Q: The target is a bacterial UPF0033 domain-containing protein, with this sequence: MDLRGEECPYTFLKARLALEPLPPGARLRVVVDNDTSARDVPRSLAGAGHRVLAIEPGEAGVHVIVVERGGP

The starting minibinder is: SLKRRAARRKFRRLGTEFAKMYFEMEGKQRKRLVKALRKILRELLGDSKEWKRKARRFVKKVRKKAKLSREEAERAVAKDIEDFADELADIAMQ

Folding the sequences together gives this model.
Amino acid sequence: MDLRGEECPYTFLKARLALEPLPPGARLRVVVDNDTSARDVPRSLAGAGHRVLAIEPGEAGVHVIVVERGGP
Amino acid sequence: SLKRRAARRKFRRLGTEFAKMYFEMEGKQRKRLVKALRKILRELLGDSKEWKRKARRFVKKVRKKAKLSREEAERAVAKDIEDFADELADIAMQ
């Protein structure tokens, strides 16, 4: 899921919507291009009951958030 | 139809996640969240007056219930989410 150029909380809502139809344990990669989103998207997804597995660096300013779909 | 049922499910999820986030946030973050909802609805339904009116009504219902405790608010908004999903699914089928 590519959310470069987008800002919170639009990023939160899009990521939560993408995770909801996935089976528990399935993984989603969320690409953001700013430090605010790299901090706040993981917090929003964890607050929604999902598990943040990693925040991987990409090219300058890019972060890849790896998240596991939580329970039901 | 299967298409309407799928659309309704998508809008119910959207309404549910919006309401949850709205209750978690305060102040200007809520205004930003409302803008995010409108942006997503425009992406899904195009730019029209029909969904904007329904979205405004739904946001008003959520705001009113945000005065309750978190648990009470989530219970009280459940019907509003279902109504939102129905109304937007109908728009999507036009």

A: All structures and binding outcomes here are computed predictions, untested by experiment.

Q: What does K35R do in the binder's second helix?

A: K35 has no steady contact with the target, and predicted affinity is about the same. Arginine finds no partner either, so the starting design remains the parent.

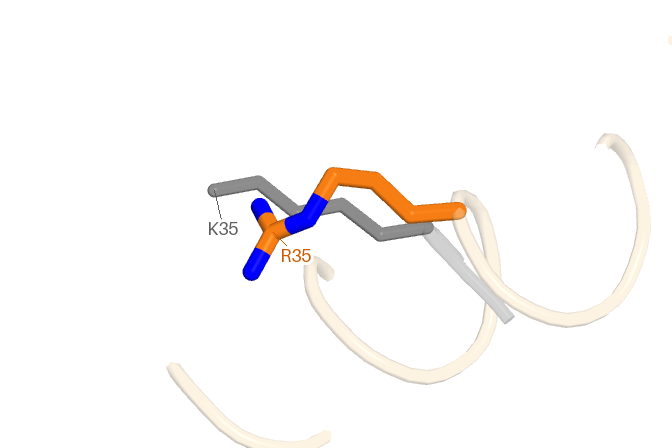
K35R, with no target residue near enough to draw; close-ups show old side chains in gray, new ones in orange and target residues in blue. Here and below, any dashes link polar atoms that lie close in one sampled model; only those that persist from model to model count as bonds in the text.

Q: And L33Y, in the same helix?

A: L33 rests against the target's P9. The mutant underperforms in silico and is dropped. Tyrosine keeps P9 and adds the target's L13, so extra contact alone is not enough; the larger ring may fit awkwardly.

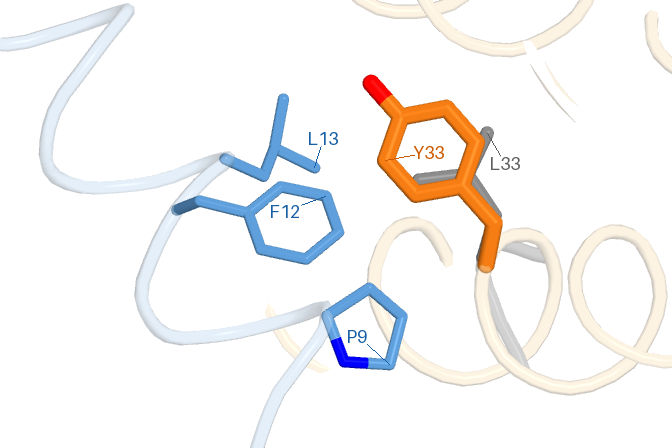
L33Y beside target P9, F12 and L13.

Q: What about K39N?

A: K39 forms a salt bridge with the target's E6 and leans on its Y10. Predicted affinity falls sharply, so lysine stays. No reliable pose emerges, probably because asparagine lacks both the reach and the positive charge.

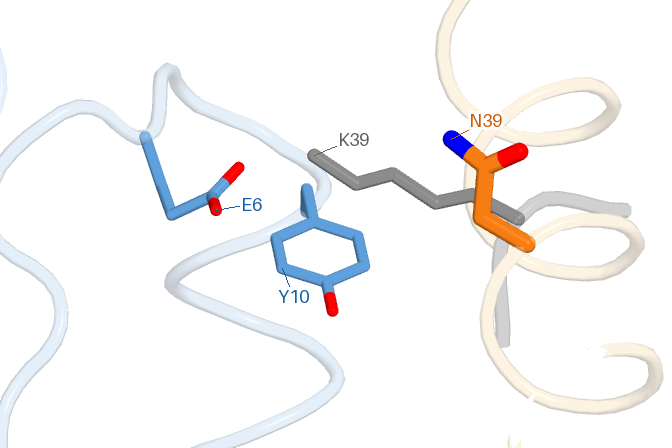
K39N with target E6 and Y10.

Q: How does I40Y fare?

A: I40, in the second helix, touches the target's Y10, L13, K14 and L17. The mutant is more likely to bind, by the model, and becomes the parent. Tyrosine contacts only K14 and L17, so the contacts don't explain the gain, though its polar-tipped ring may suit the lysine.

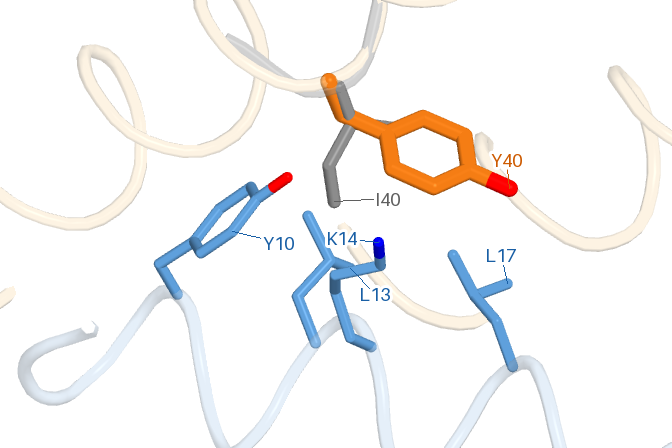
I40Y among target Y10, L13, K14 and L17.

Q: What happens with R13F, in the first helix?

A: R13 lies against the target's P21. The mutation is expected to reduce affinity and is not kept. Phenylalanine shifts to the target's L17 and E20, while the binder's E17 loses touch with both. The ring may be crowding out its neighbor.

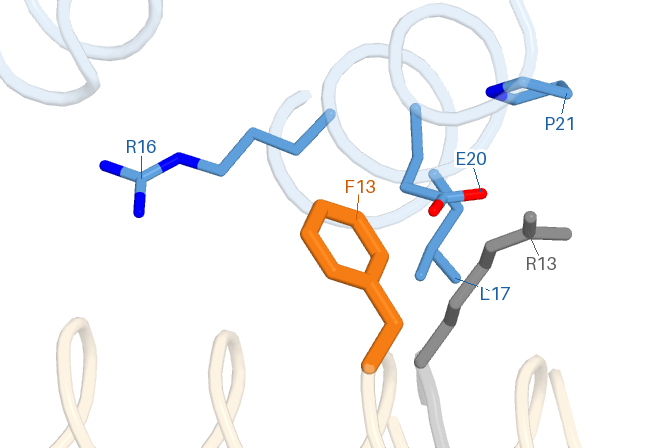
R13F near target R16, L17, E20 and P21.

Q: And the charge reversal E43K?

A: E43, in the second helix, hydrogen-bonds to the target's Y10 and pairs with its K14, but sits near its negative E6. Predicted affinity rises, making I40Y/E43K the parent. Lysine gives up the old bonds for a salt bridge with E6, and the binder's Y40 now touches Y10. Turning repulsion into attraction probably outweighs the losses.

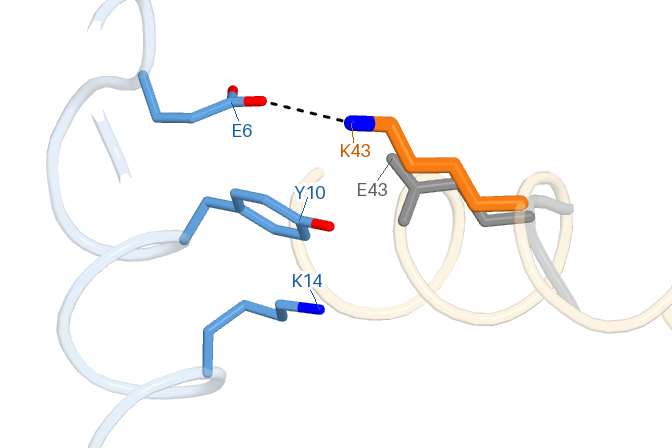
E43K with target E6, Y10 and K14.

Q: What if Y40I restores the original isoleucine?

A: Y40 now contacts the target's Y10, K14 and L17. The reversion underperforms in silico, so tyrosine stays. Isoleucine trades L17 for the target's L13, and the binder's A36 loses the target's P9. The preference for tyrosine thus holds with either residue at binder position 43.

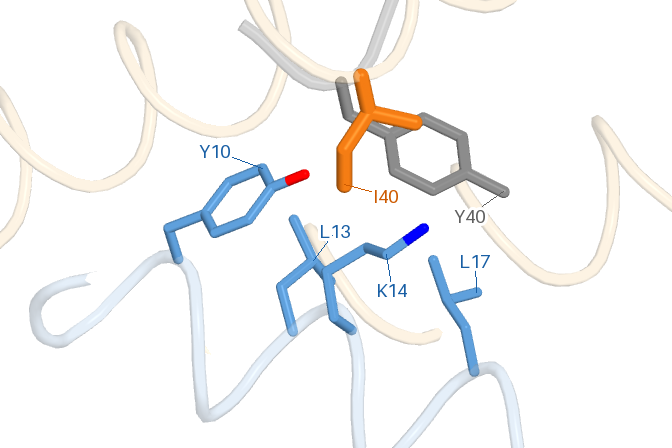
Y40I among target Y10, L13, K14 and L17.

Q: What does M21I do?

A: M21, in the first helix, nestles against the target's F12, L13 and R16. The mutation is expected to enhance affinity and joins the parent. Isoleucine has the same partners, so contacts alone give no explanation. A compact, less flexible side chain may fit this largely hydrophobic patch better.

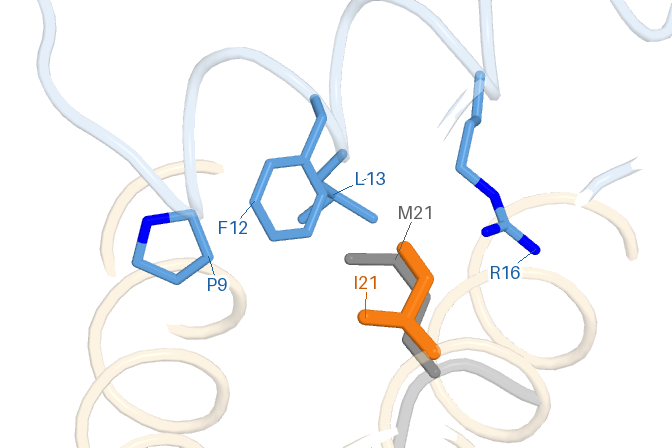
M21I beside target P9, F12, L13 and R16.

Q: How about E17L, one helical turn earlier?

A: The binder's E17 forms a salt bridge with the target's R16 and touches its L17 and like-charged E20. The mutant is far less likely to bind, by the model, and is discarded. Leucine meets the target's L13, R16 and L17, while the binder's I21 loses L13. Hydrophobic contact apparently cannot replace the charge pair.

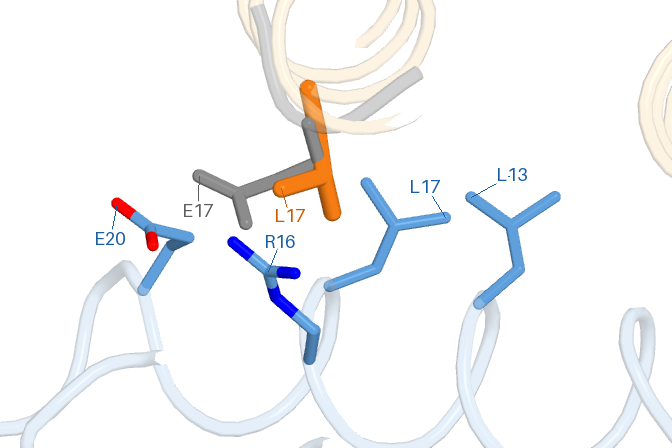
E17L with target L13, R16, L17 and E20.

Q: And Y40E?

A: Y40 lies along the target's Y10, K14 and L17. Predicted affinity holds about level, and the parent stands. Glutamate loses L17 but hydrogen-bonds to Y10 and forms a salt bridge with K14. Those bonds may compensate for the ring, and both residues offer a polar tip that isoleucine lacks.

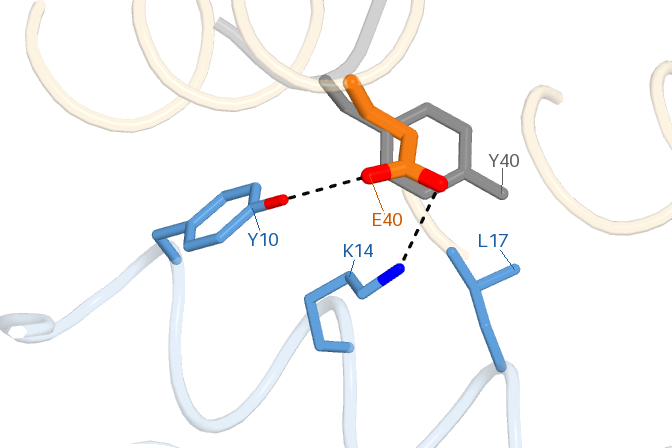
Y40E near target Y10, K14 and L17.

Q: What does L37I change?

A: L37, in the second helix, only grazes the target's L13. The mutant performs much like the parent in silico and is not adopted. Isoleucine is equally peripheral, which probably makes the swap unimportant.

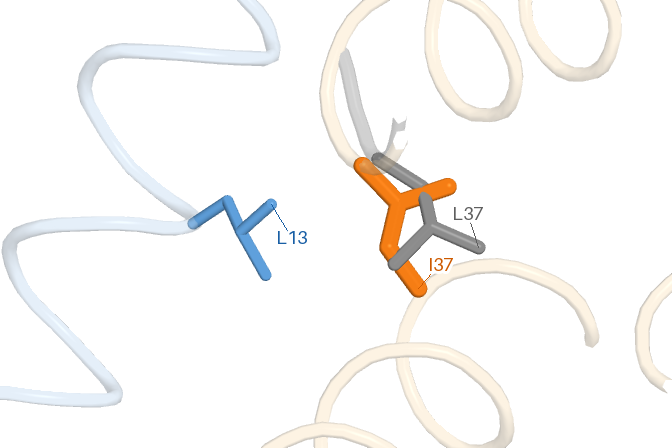
L37I beside target L13.

Q: How does I21Y turn out?

A: I21 sits against the target's F12, L13 and R16. Predicted affinity falls steeply, so isoleucine stays. The model cannot place the mutant with confidence, which suggests that a site accepting methionine and isoleucine has too little room for tyrosine.

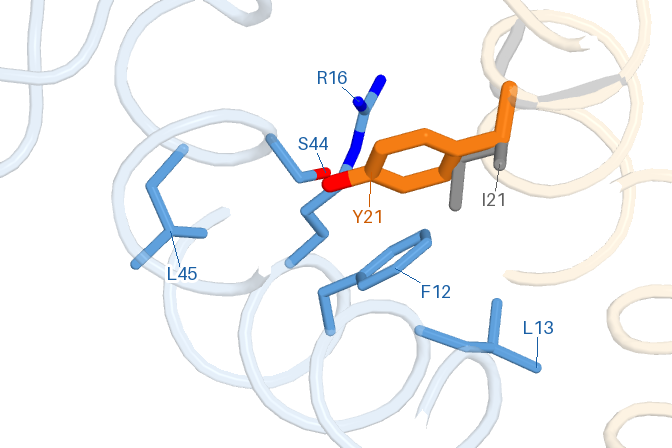
I21Y laid onto the parent's pose, with target F12, L13, R16, S44 and L45.

Q: What about E24L, further along the first helix?

A: E24 also forms a salt bridge with the target's R16. The mutation is expected to reduce affinity greatly and is rejected. Leucine makes no lasting target contact, so the lost charge pair is the likely cause.

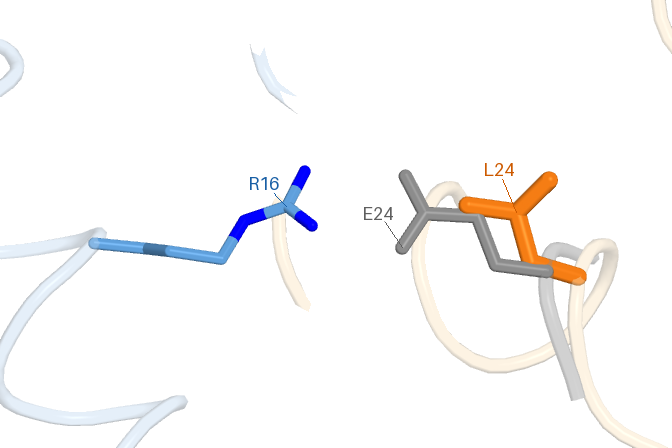
E24L beside target R16.

Q: And E17D, which keeps the charge?

A: The binder's E17 pairs with the target's R16 while touching its L17 and E20. The mutant underperforms badly in silico, and glutamate stays. No dependable pose is found. Aspartate is one carbon shorter, so together with E17L this suggests that both charge and reach matter.

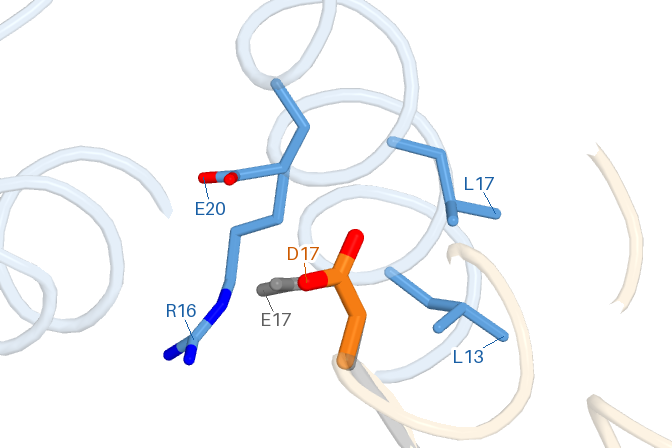
E17D laid onto the parent's pose, with target L13, R16, L17 and E20.

Q: What does L14V do in the first helix?

A: The binder's L14 touches the target's L17. The mutant is about as likely to bind, by the model, so the parent is unchanged. Valine preserves that contact, and a smaller hydrophobic group seems sufficient.

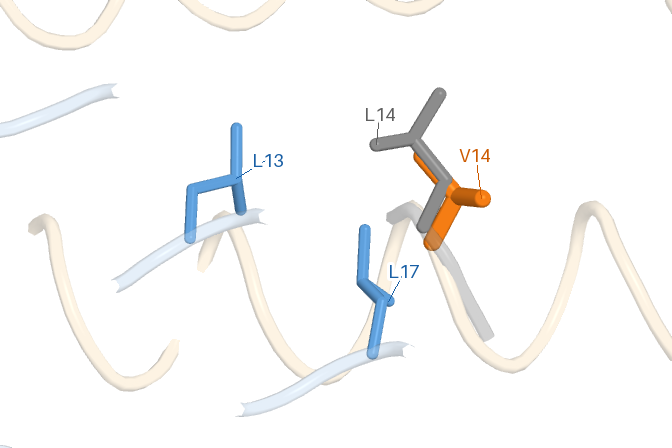
L14V near target L13 and L17.

Q: How does K39W fare?

A: K39 pairs with the target's E6 and rests on its Y10. Predicted affinity drops heavily, and the mutation is discarded. The model settles on no convincing complex. Tryptophan could in principle stack on Y10, but it is bulky and offers E6 no charge.

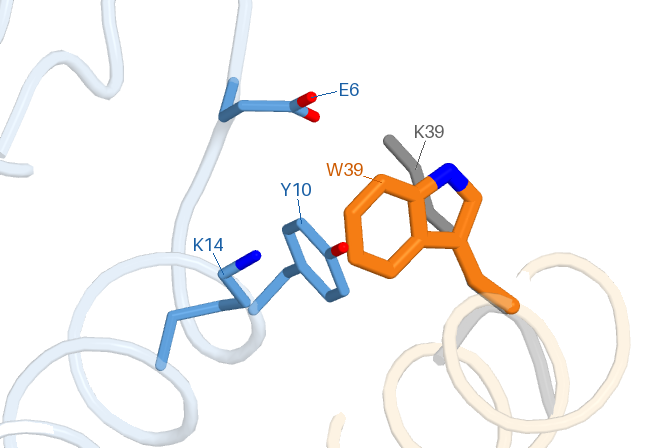
K39W laid onto the parent's pose, with target E6, Y10 and K14.

Q: And K39E?

A: This replaces the same lysine beside the target's E6 and Y10. The mutant is much less likely to bind, by the model, so K39 remains. Again the pose is uncertain. Glutamate would probably repel E6, and every replacement tried here removes the positive charge.

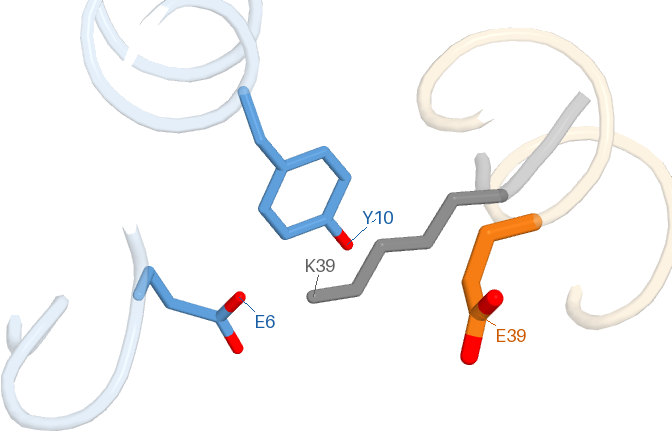
K39E with target E6 and Y10.

Q: What about R12I?

A: R12, in the first helix, has no consistent partner on the target. Predicted affinity hardly moves, and the parent is kept. Isoleucine makes no steady contact either, so this position appears to lie outside the interface.

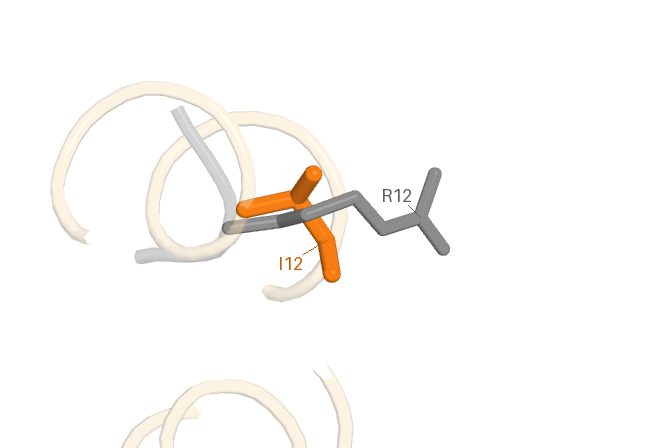
R12I, with no target residue close enough to draw.

Q: What happens with K20Q?

A: K20, in the first helix, just brushes the target's R16. The mutant underperforms in silico and is not carried forward. Glutamine gains a hydrogen bond to R16, so the contacts don't account for the decline.

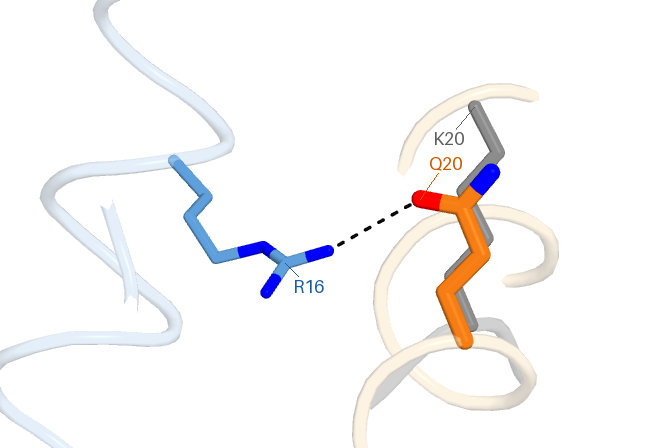
K20Q beside target R16.

Q: Which design comes out best?

A: The one carrying M21I/I40Y/E43K. It has a confidently modelled interface and is far more likely to bind than the starting design, by the model. Its sequence is: SLKRRAARRKFRRLGTEFAKIYFEMEGKQRKRLVKALRKYLRKLLGDSKEWKRKARRFVKKVRKKAKLSREEAERAVAKDIEDFADELADIAMQ

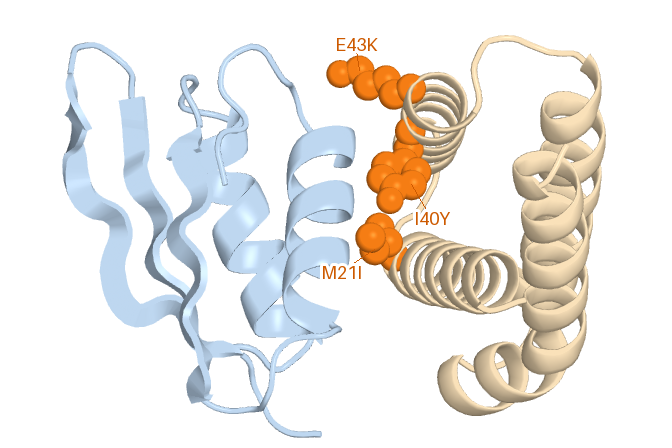
The final complex, with the target pale blue, the binder pale orange and side chains that differ from the start as orange spheres.

Q: What does this target want from a binder?

A: The predictions favor hydrophobic contact along the target's helix, flanked by matched charges. The target's R16 wants glutamates at binder positions 17 and 24, and its E6 wants lysines at 39 and 43. Between them, binder position 21 favors a compact hydrophobic residue, isoleucine, against the target's F12 and L13. Binder position 40, by the target's Y10 and K14, does about equally well with tyrosine or glutamate, and less well with isoleucine.

The largest predicted losses come from removing the charge at binder positions 17, 24 or 39, shortening the glutamate at 17, or putting tyrosine at 21. The model also disfavors R13F, L33Y and K20Q, while tolerating the changes tried at binder positions 12, 14, 35 and 37. An added contact does not by itself raise predicted affinity.